How does a protein grip a helix whose surface is mostly charged? Our target, a bacterial phage-related protein, displays arginine, lysine and aspartate right beside a few hydrophobic side chains. A binder has to cover the greasy patches while compensating for any charge it takes out of water.

Here is the target: MKRLPARFFRSANNVEPVKEWLKTLDREDCRIIGSDIKDVEFSFPIGLPLCRALSGYKDLWEIRSKITGGKIARVIFYISNGEMILLHGFIKKSQKTPKKEIDLAVKRQKEHQKYD

And here is the starting nanobody: EVQLVESGGGLVQPGGSLRLSCAASGVTFSDSRMGWFRQAPGKGREFVATHKIVAGYYRTNYADSVKGRFTISRDNAGNSVYLQMNSLRAEDTAVYYCLFVQFLGDDGLKYSAYWGQGTQVTVSS

Predicted structure:
Amino acid sequence: MKRLPARFFRSANNVEPVKEWLKTLDREDCRIIGSDIKDVEFSFPIGLPLCRALSGYKDLWEIRSKITGGKIARVIFYISNGEMILLHGFIKKSQKTPKKEIDLAVKRQKEHQKYD
Amino acid sequence: EVQLVESGGGLVQPGGSLRLSCAASGVTFSDSRMGWFRQAPGKGREFVATHKIVAGYYRTNYADSVKGRFTISRDNAGNSVYLQMNSLRAEDTAVYYCLFVQFLGDDGLKYSAYWGQGTQVTVSS
């Protein structure tokens, strides 16, 4: 079985932003998002509604989780050395991912690549 | 002890249909995923379809290559998953494996995963 293991991005300050973000969520939402991350580990490459490439951004992908309250949680990742590096998580109701969220993921991607 | 029993494979002509079944025992179906993967000769195992229930939410996902032709369903008790395969093509020839995943812990990042033994599907004239 081939699987794409997920890893939390870790900043220079030894913080894992996606891990800390998950801890702020209700149990139900956290379980939905965590299980969706594992679904991508088993099933990548996989398309909508679960996962998509971010258009215009090389090697960036987004996991999309329908969570409680009609909200959509998003986890942006990139693939490095056969692993999913989880860069940024956020919740928005809009279908389009705001540029500021993508920019933060890109910043973390570049940071990870420098020390990878 | 978790056991998965697959059935329904066989030989079929192009354009035909088959229905695969996977019955699971020794499992709790809340916060779980059941689905199908396949492996063609000389190729890696690839995702086909999945049905997931977590926190009372249902989701199905399909590989692009099977969308519109294959339908996954799960019985009301969640003990069995079915794959209805229509409009079969030669490229669907593979061993089809059932996968059951039990999600554990408060964050869904821990799991136990169980594979079936596989059932052969052959699409040939």
């Amino acid at each position: 079985m081939k699987r794409l293991p997920a890893r939390f991005f870790r900043s220079a300050n030894n913080v894992e932003p996606v891990k800390e973000w998950l801890k702020t969520l209700d149990r139900e939402d956290c379980r939905i998002i965590g299980s969706d991350i594992k679904d991508v580990e088993f099933s990548f490459p996989i398309g909508l509604p679960l996962c998509r490439a971010l258009s215009g951004y090389k090697d960036l992908w987004e996991i999309r989780s329908k969570i409680t309250g009609g909200k959509i949680a998003r986890v942006i990742f990139y693939i490095s050395n056969g692993e999913m590096i989880l860069l940024h998580g956020f919740i928005k109701k809009s279908q389009k991912t705001p540029k500021k969220e993508i920019d933060l993921a890109v910043k973390r991607q570049k940071e990870h690549q420098k020390y990878d | 002890e978790v056991q998965l029993v697959e059935s329904g494979g066989g030989l079929v002509q192009p354009g035909g249909s088959l229905r695969l079944s996977c019955a699971a025992s020794g499992v709790t179906f809340s916060d779980s995923r059941m689905g199908w993967f396949r492996q063609a000769p000389g190729k890696g195992r690839e995702f086909v379809a999945t049905h997931k229930i977590v926190a009372g939410y249902y989701r199905t996902n399909y590989a692009d290559s099977v969308k519109g032709r294959f339908t996954i369903s799960r019985d009301n008790a969640g003990n069995s998953v079915y794959l209805q395969m229509n409009s079969l093509r030669a490229e669907d020839t593979a061993v089809y494996y059932c996968l059951f995943v039990q999600f554990l812990g408060d964050d869904g990042l821990k799991y136990s995963a169980y594979w079936g033994q596989g059932t052969q599907v052959t699409v040939s004239s």

Every structure and binding effect we will discuss is computed rather than measured. Numbering runs sequentially along each chain, without an antibody scheme.

At the outset, the binder's R33, K52 and R59 pair with target aspartates D36 and D39. Its CDR3 lies along the helix and joins the framework around target F42. We compare each variant with the current lead, beginning with this design.

## G105Y

For G105Y, predicted binding to the target is much lower. This CDR3 glycine hydrogen-bonds through its backbone to target R31. With tyrosine, the model cannot place the binder reliably, so we can only infer that the loop needs glycine's small size or flexibility.

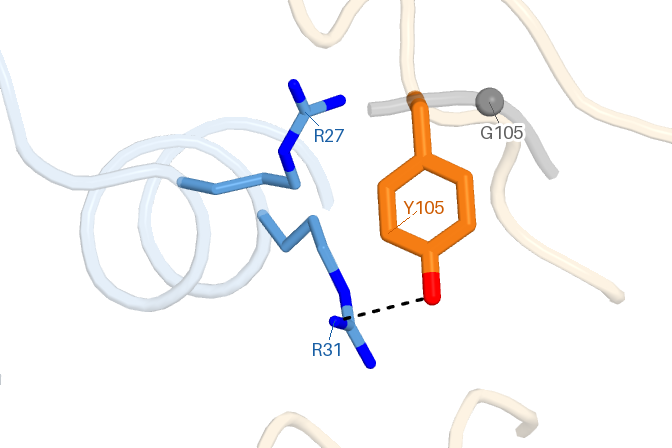
G105Y near target R27 and R31, with the old side chain gray, the new one orange and target residues blue. Only one of the repeated predictions is pictured each time, with dashes for its possible hydrogen bonds; the text goes by what most predictions agree on, which may be fewer bonds.

## G108Q

Following G108Q, the binder is predicted to bind about as strongly as before. Glutamine packs against target R31, G34 and S35, which this CDR3 glycine only grazes. One backbone hydrogen bond appears at binder L109 and another disappears at G105, perhaps an even trade. We keep the starting design.

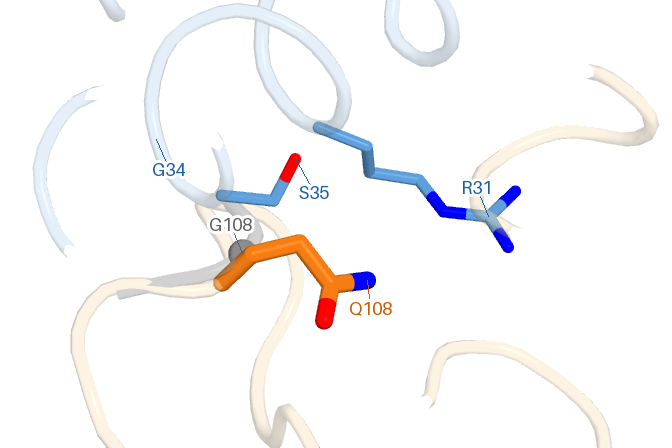
G108Q beside target R31, G34 and S35.

## G105N

Predicted affinity with G105N is compromised. Asparagine loses glycine's backbone hydrogen bond to target R31, and new contacts from binder D106 and L109 do not make up the difference. Two quite different replacements now suggest that this loop position has little tolerance for a side chain.

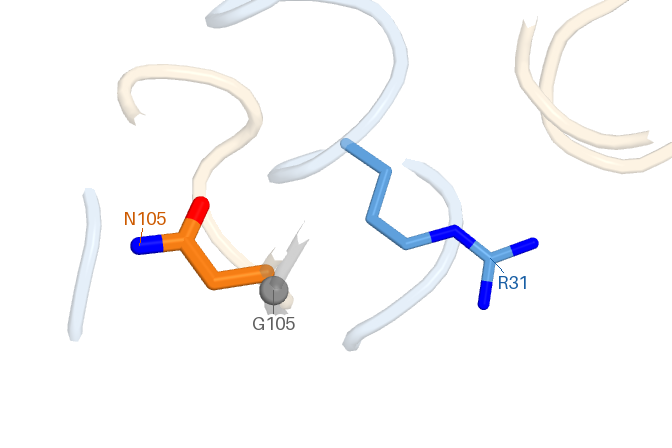
G105N beside target R31.

## R59T

In modelled binding, the R59T variant is improved, and it becomes the current lead. That may surprise you: CDR2 gives up a salt bridge to target D36, and threonine makes no lasting contact. Perhaps arginine is redundant, since binder K52 already pairs with that aspartate, but the contacts alone do not explain the gain.

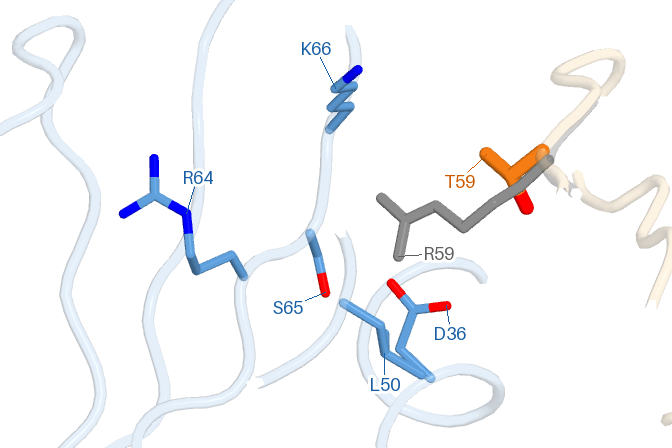
R59T with target D36, L50, R64, S65 and K66.

## G108Y

For G108Y, computed binding is higher, and we carry it forward. Where glycine hardly reaches the helix, tyrosine rests against target R31 and S35. Binder D31 loses its salt bridge to target R31, while binder D106 gains a backbone hydrogen bond there. A flat ring may suit the arginine's broad surface better than flexible glutamine does.

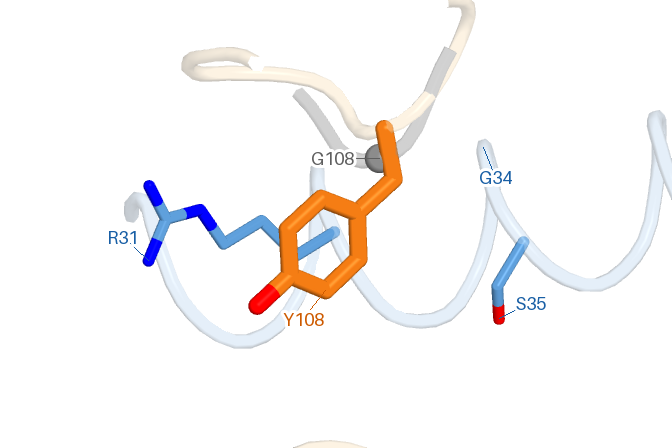
G108Y beside target R31, G34 and S35.

## A55V

Following A55V, expected binding stays about the same. This CDR2 alanine already touches target E28 and I32, and valine adds target R31, while contacts near the target's amino terminus drop away. There seems to be room for the extra bulk but little reward, so alanine stays.

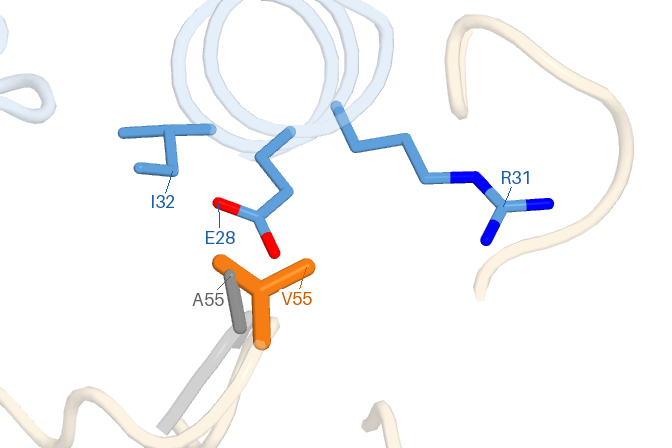
A55V beside target E28, R31 and I32.

## D107N

Predicted affinity with D107N is essentially unaltered. In CDR3, both aspartate and its neutral counterpart merely brush target C30, R31, G34 and S35. The charge has no salt-bridge partner and appears dispensable. The current lead stands.

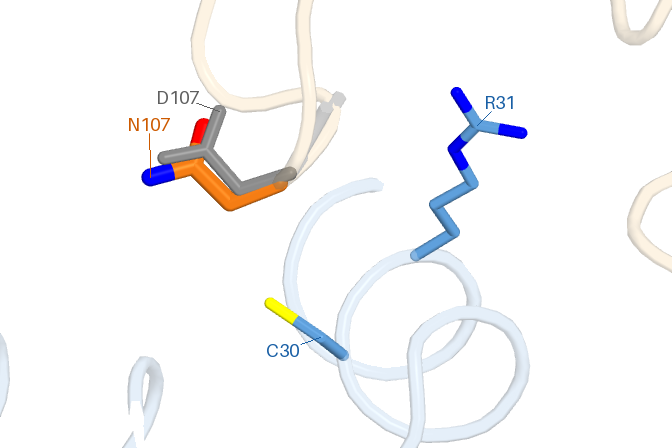
D107N near target C30 and R31.

## F103L

In modelled binding, the F103L variant is severely impaired. Leucine still meets target S35 and K38, just as this CDR3 phenylalanine does, so the local contacts do not explain the drop. Packing against target M1 and I32 is lost at other binder positions, suggesting that the ring helps seat the wider interface.

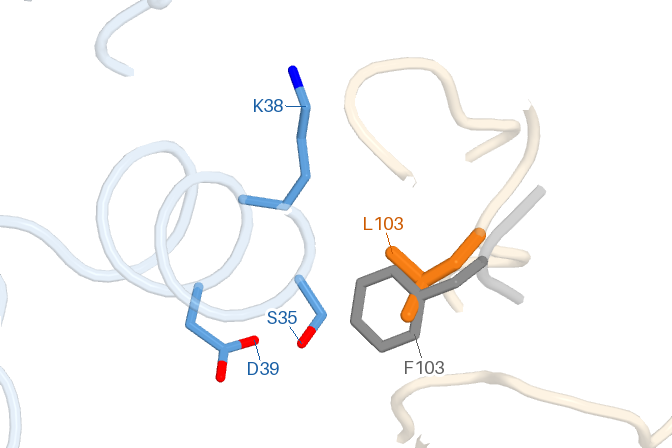
F103L beside target S35, K38 and D39.

## R33M

For R33M, predicted binding is higher, and this becomes the current lead. The CDR1 arginine makes a salt bridge to target D39 and a hydrogen bond to target S43. Methionine instead lies against target D39 and F42.

What happens to the aspartate's charge? Binder K52 still pairs with it, and binder T50 now offers a hydrogen bond. Plausibly, we gain hydrophobic packing while keeping the acid satisfied.

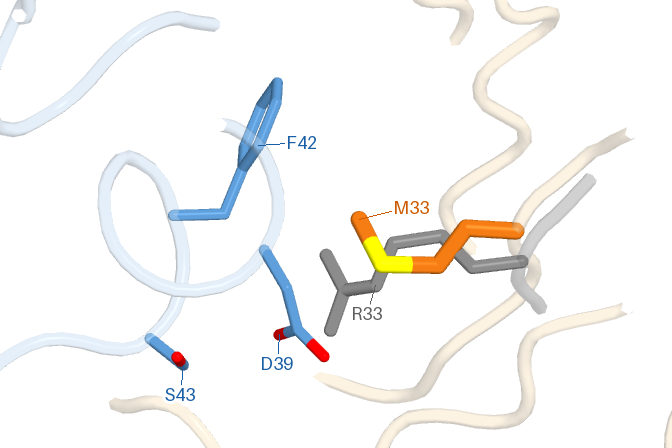
R33M beside target D39, F42 and S43.

## K110D

Following K110D, the binder is expected to hold the target about as well as before. Neither residue makes a persistent target contact from this CDR3 position, which probably explains why even a charge reversal passes unnoticed. We keep lysine.

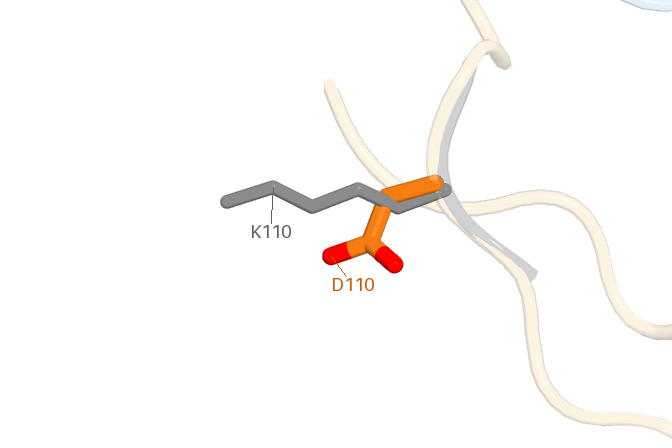
K110D, with no target residue close enough to draw.

## V54G/A55S/Y111R

Computed affinity with V54G/A55S/Y111R is badly compromised. In the current lead, V54 and A55 of CDR2 together cover target E28, R31, I32 and S35, while Y111 of CDR3 meets target K38 and F42. The variant yields no trustworthy bound structure. Lost packing or a positive charge near target K38 could be responsible, but we cannot separate the substitutions.

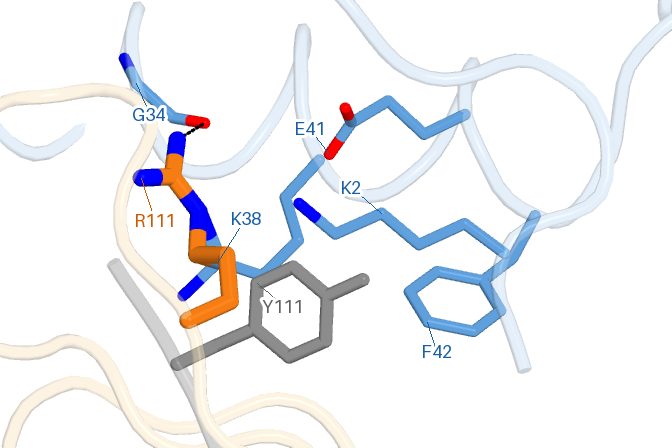
Y111R with target K2, G34, K38, E41 and F42.

## F103G

In predicted binding, the F103G variant is impaired. The ring's packing against target S35 and K38 gives way to a backbone hydrogen bond to that lysine, and binder L104 picks up contacts with both. That rearrangement may soften the loss, yet neither glycine nor leucine replaces phenylalanine.

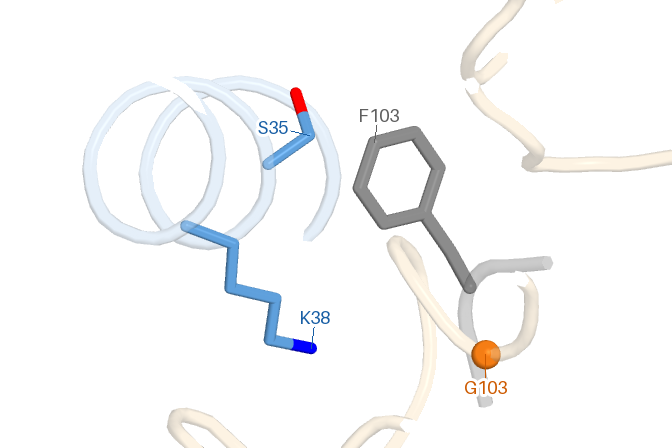
F103G beside target S35 and K38.

## Y57F

For Y57F, modelled binding is steady. Without its hydroxyl, this CDR2 ring still leans on target I32 and also reaches target T68. The hydroxyl seems to matter little, and the current lead keeps its tyrosine.

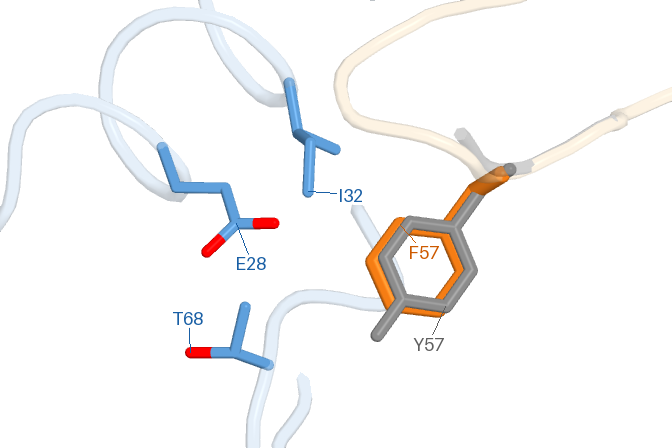
Y57F near target E28, I32 and T68.

## L109P

Following L109P, the binder is predicted to bind more weakly. This CDR3 leucine nestles among target F8, G34, I37 and K38. Proline keeps the backbone hydrogen bond to target K38 but loses G34 and I37. It probably lacks the reach to fill this hydrophobic spot, and may also constrain the loop.

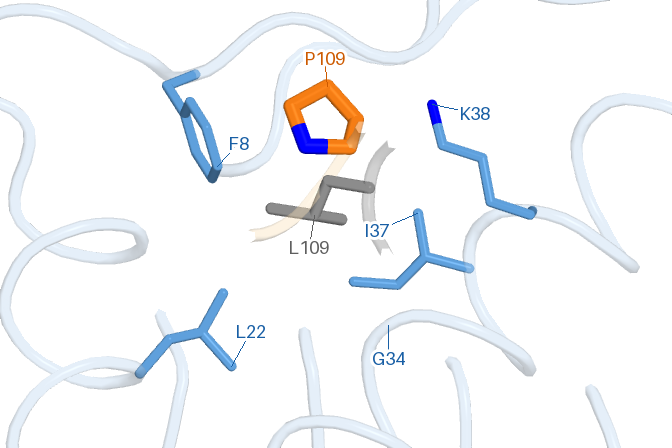
L109P with target F8, L22, G34, I37 and K38.

## D106N

Expected affinity with D106N is about the same, so aspartate stays. Both residues make a backbone hydrogen bond from CDR3 to target R31. An interaction through the main chain need not depend on the side chain's charge, which fits this result.

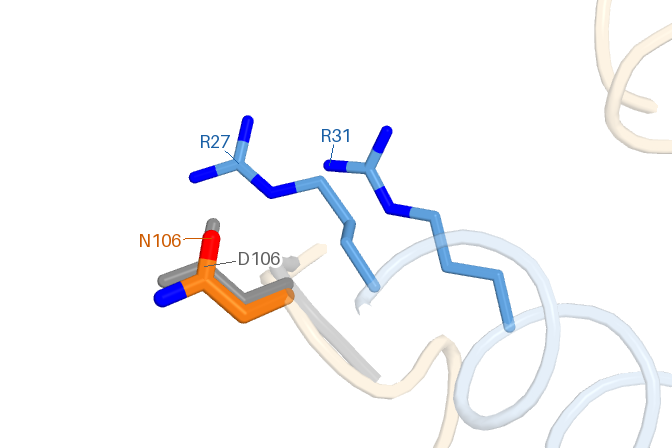
D106N near target R27 and R31.

## V54Y

In computed binding, the V54Y variant is impaired. The compact CDR2 valine touches target R31, I32 and S35, whereas tyrosine retains only I32. Binder L109 also loses target I37. A bigger residue thus covers less of the helix, perhaps because it cannot fit where valine sits.

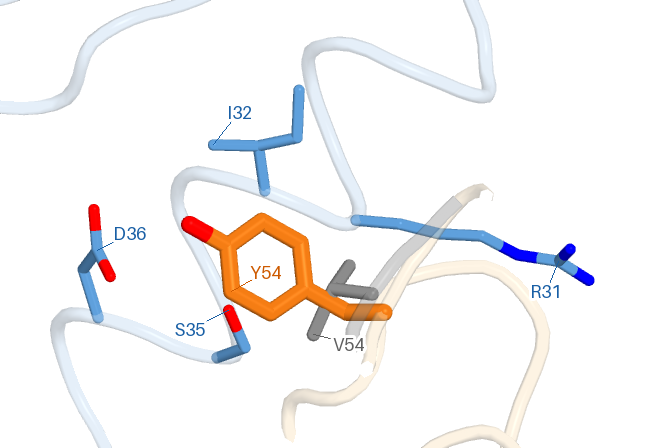
V54Y beside target R31, I32, S35 and D36.

## F29P/D107N/Y111S

For F29P/D107N/Y111S, predicted binding is higher, and all three enter the current lead. Binder position 29, in CDR1, has no stable target contact before or after, and N107 only skims the surface. S111 gives up tyrosine's packing against target F42, but stays against target K38 and adds a hydrogen bond to it.

That bond is a tempting explanation, although proline could also help by shaping CDR1. D107N alone makes little difference in an earlier background, and neither of the others is tested alone, so the credit belongs to the set.

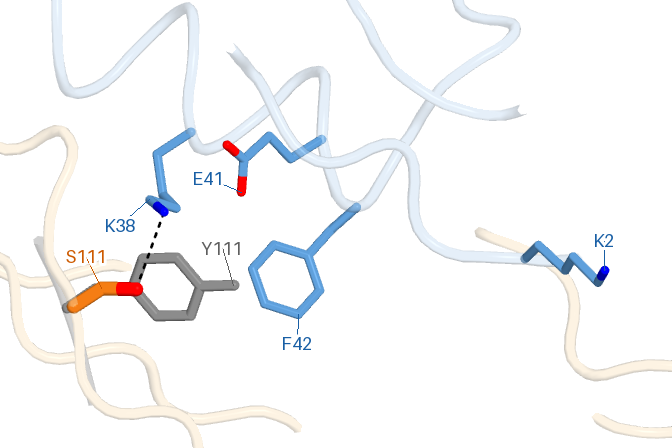
Y111S with target K2, K38, E41 and F42.

## Y108H

Following Y108H, modelled binding is about as strong as before. Histidine preserves tyrosine's contacts with target R31 and G34 and adds S35. This supports the idea that a flat ring is what counts at this CDR3 position. Tyrosine stays.

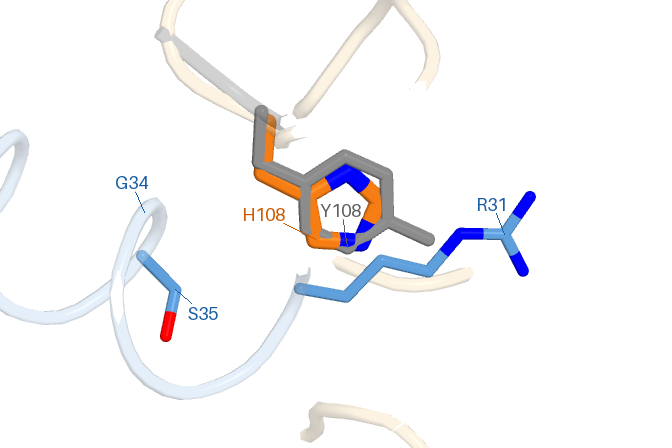
Y108H beside target R31, G34 and S35.

## What this target wants

The best design overall carries F29P/R33M/R59T/D107N/G108Y/Y111S. It is predicted to bind far better than the starting nanobody, and its interface is modelled with confidence.

Here is its sequence: EVQLVESGGGLVQPGGSLRLSCAASGVTPSDSMMGWFRQAPGKGREFVATHKIVAGYYTTNYADSVKGRFTISRDNAGNSVYLQMNSLRAEDTAVYYCLFVQFLGDNYLKSSAYWGQGTQVTVSS

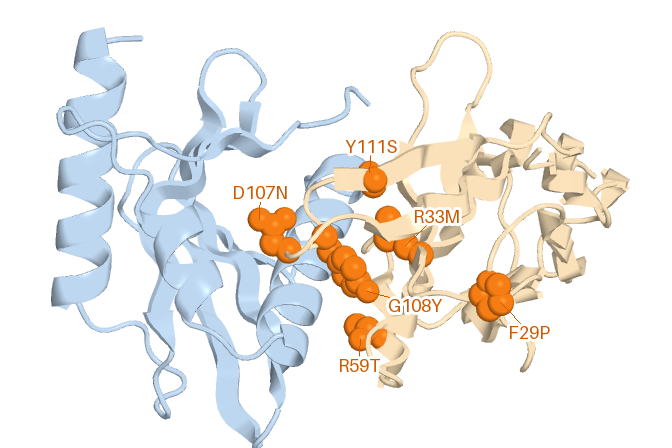
The final complex, with the target pale blue, the binder pale orange and side chains that differ from the start as orange spheres.

So how do we grip this charged helix? The predictions favor close packing with a few well-placed polar partners. On the binder, they favor phenylalanine at 103 against target S35 and K38, leucine at 109 reaching target F8 and I37, and compact valine at 54 against target R31 and I32. At binder position 108, they favor a ring, either tyrosine or histidine.

They also favor methionine at binder position 33, where it joins F37, L99, V101, A113 and W115 around target F42. Binder K52 pairs with target D36 and D39, supported by hydrogen bonds from binder T50 and N61 to the latter. These surrounding positions are never varied, so their roles rest on the modelled structure. A small polar serine at binder position 111 is favored as part of its combination.

The predictions argue against replacing binder G105, removing the ring at 103, putting proline at 109 or crowding position 54 with tyrosine. Charge changes at binder positions 106, 107 and 110 offer little on their own. And a salt bridge is not always worth preserving: with K52 serving both target aspartates, the predictions prefer uncharged methionine and threonine to the binder's arginines at 33 and 59.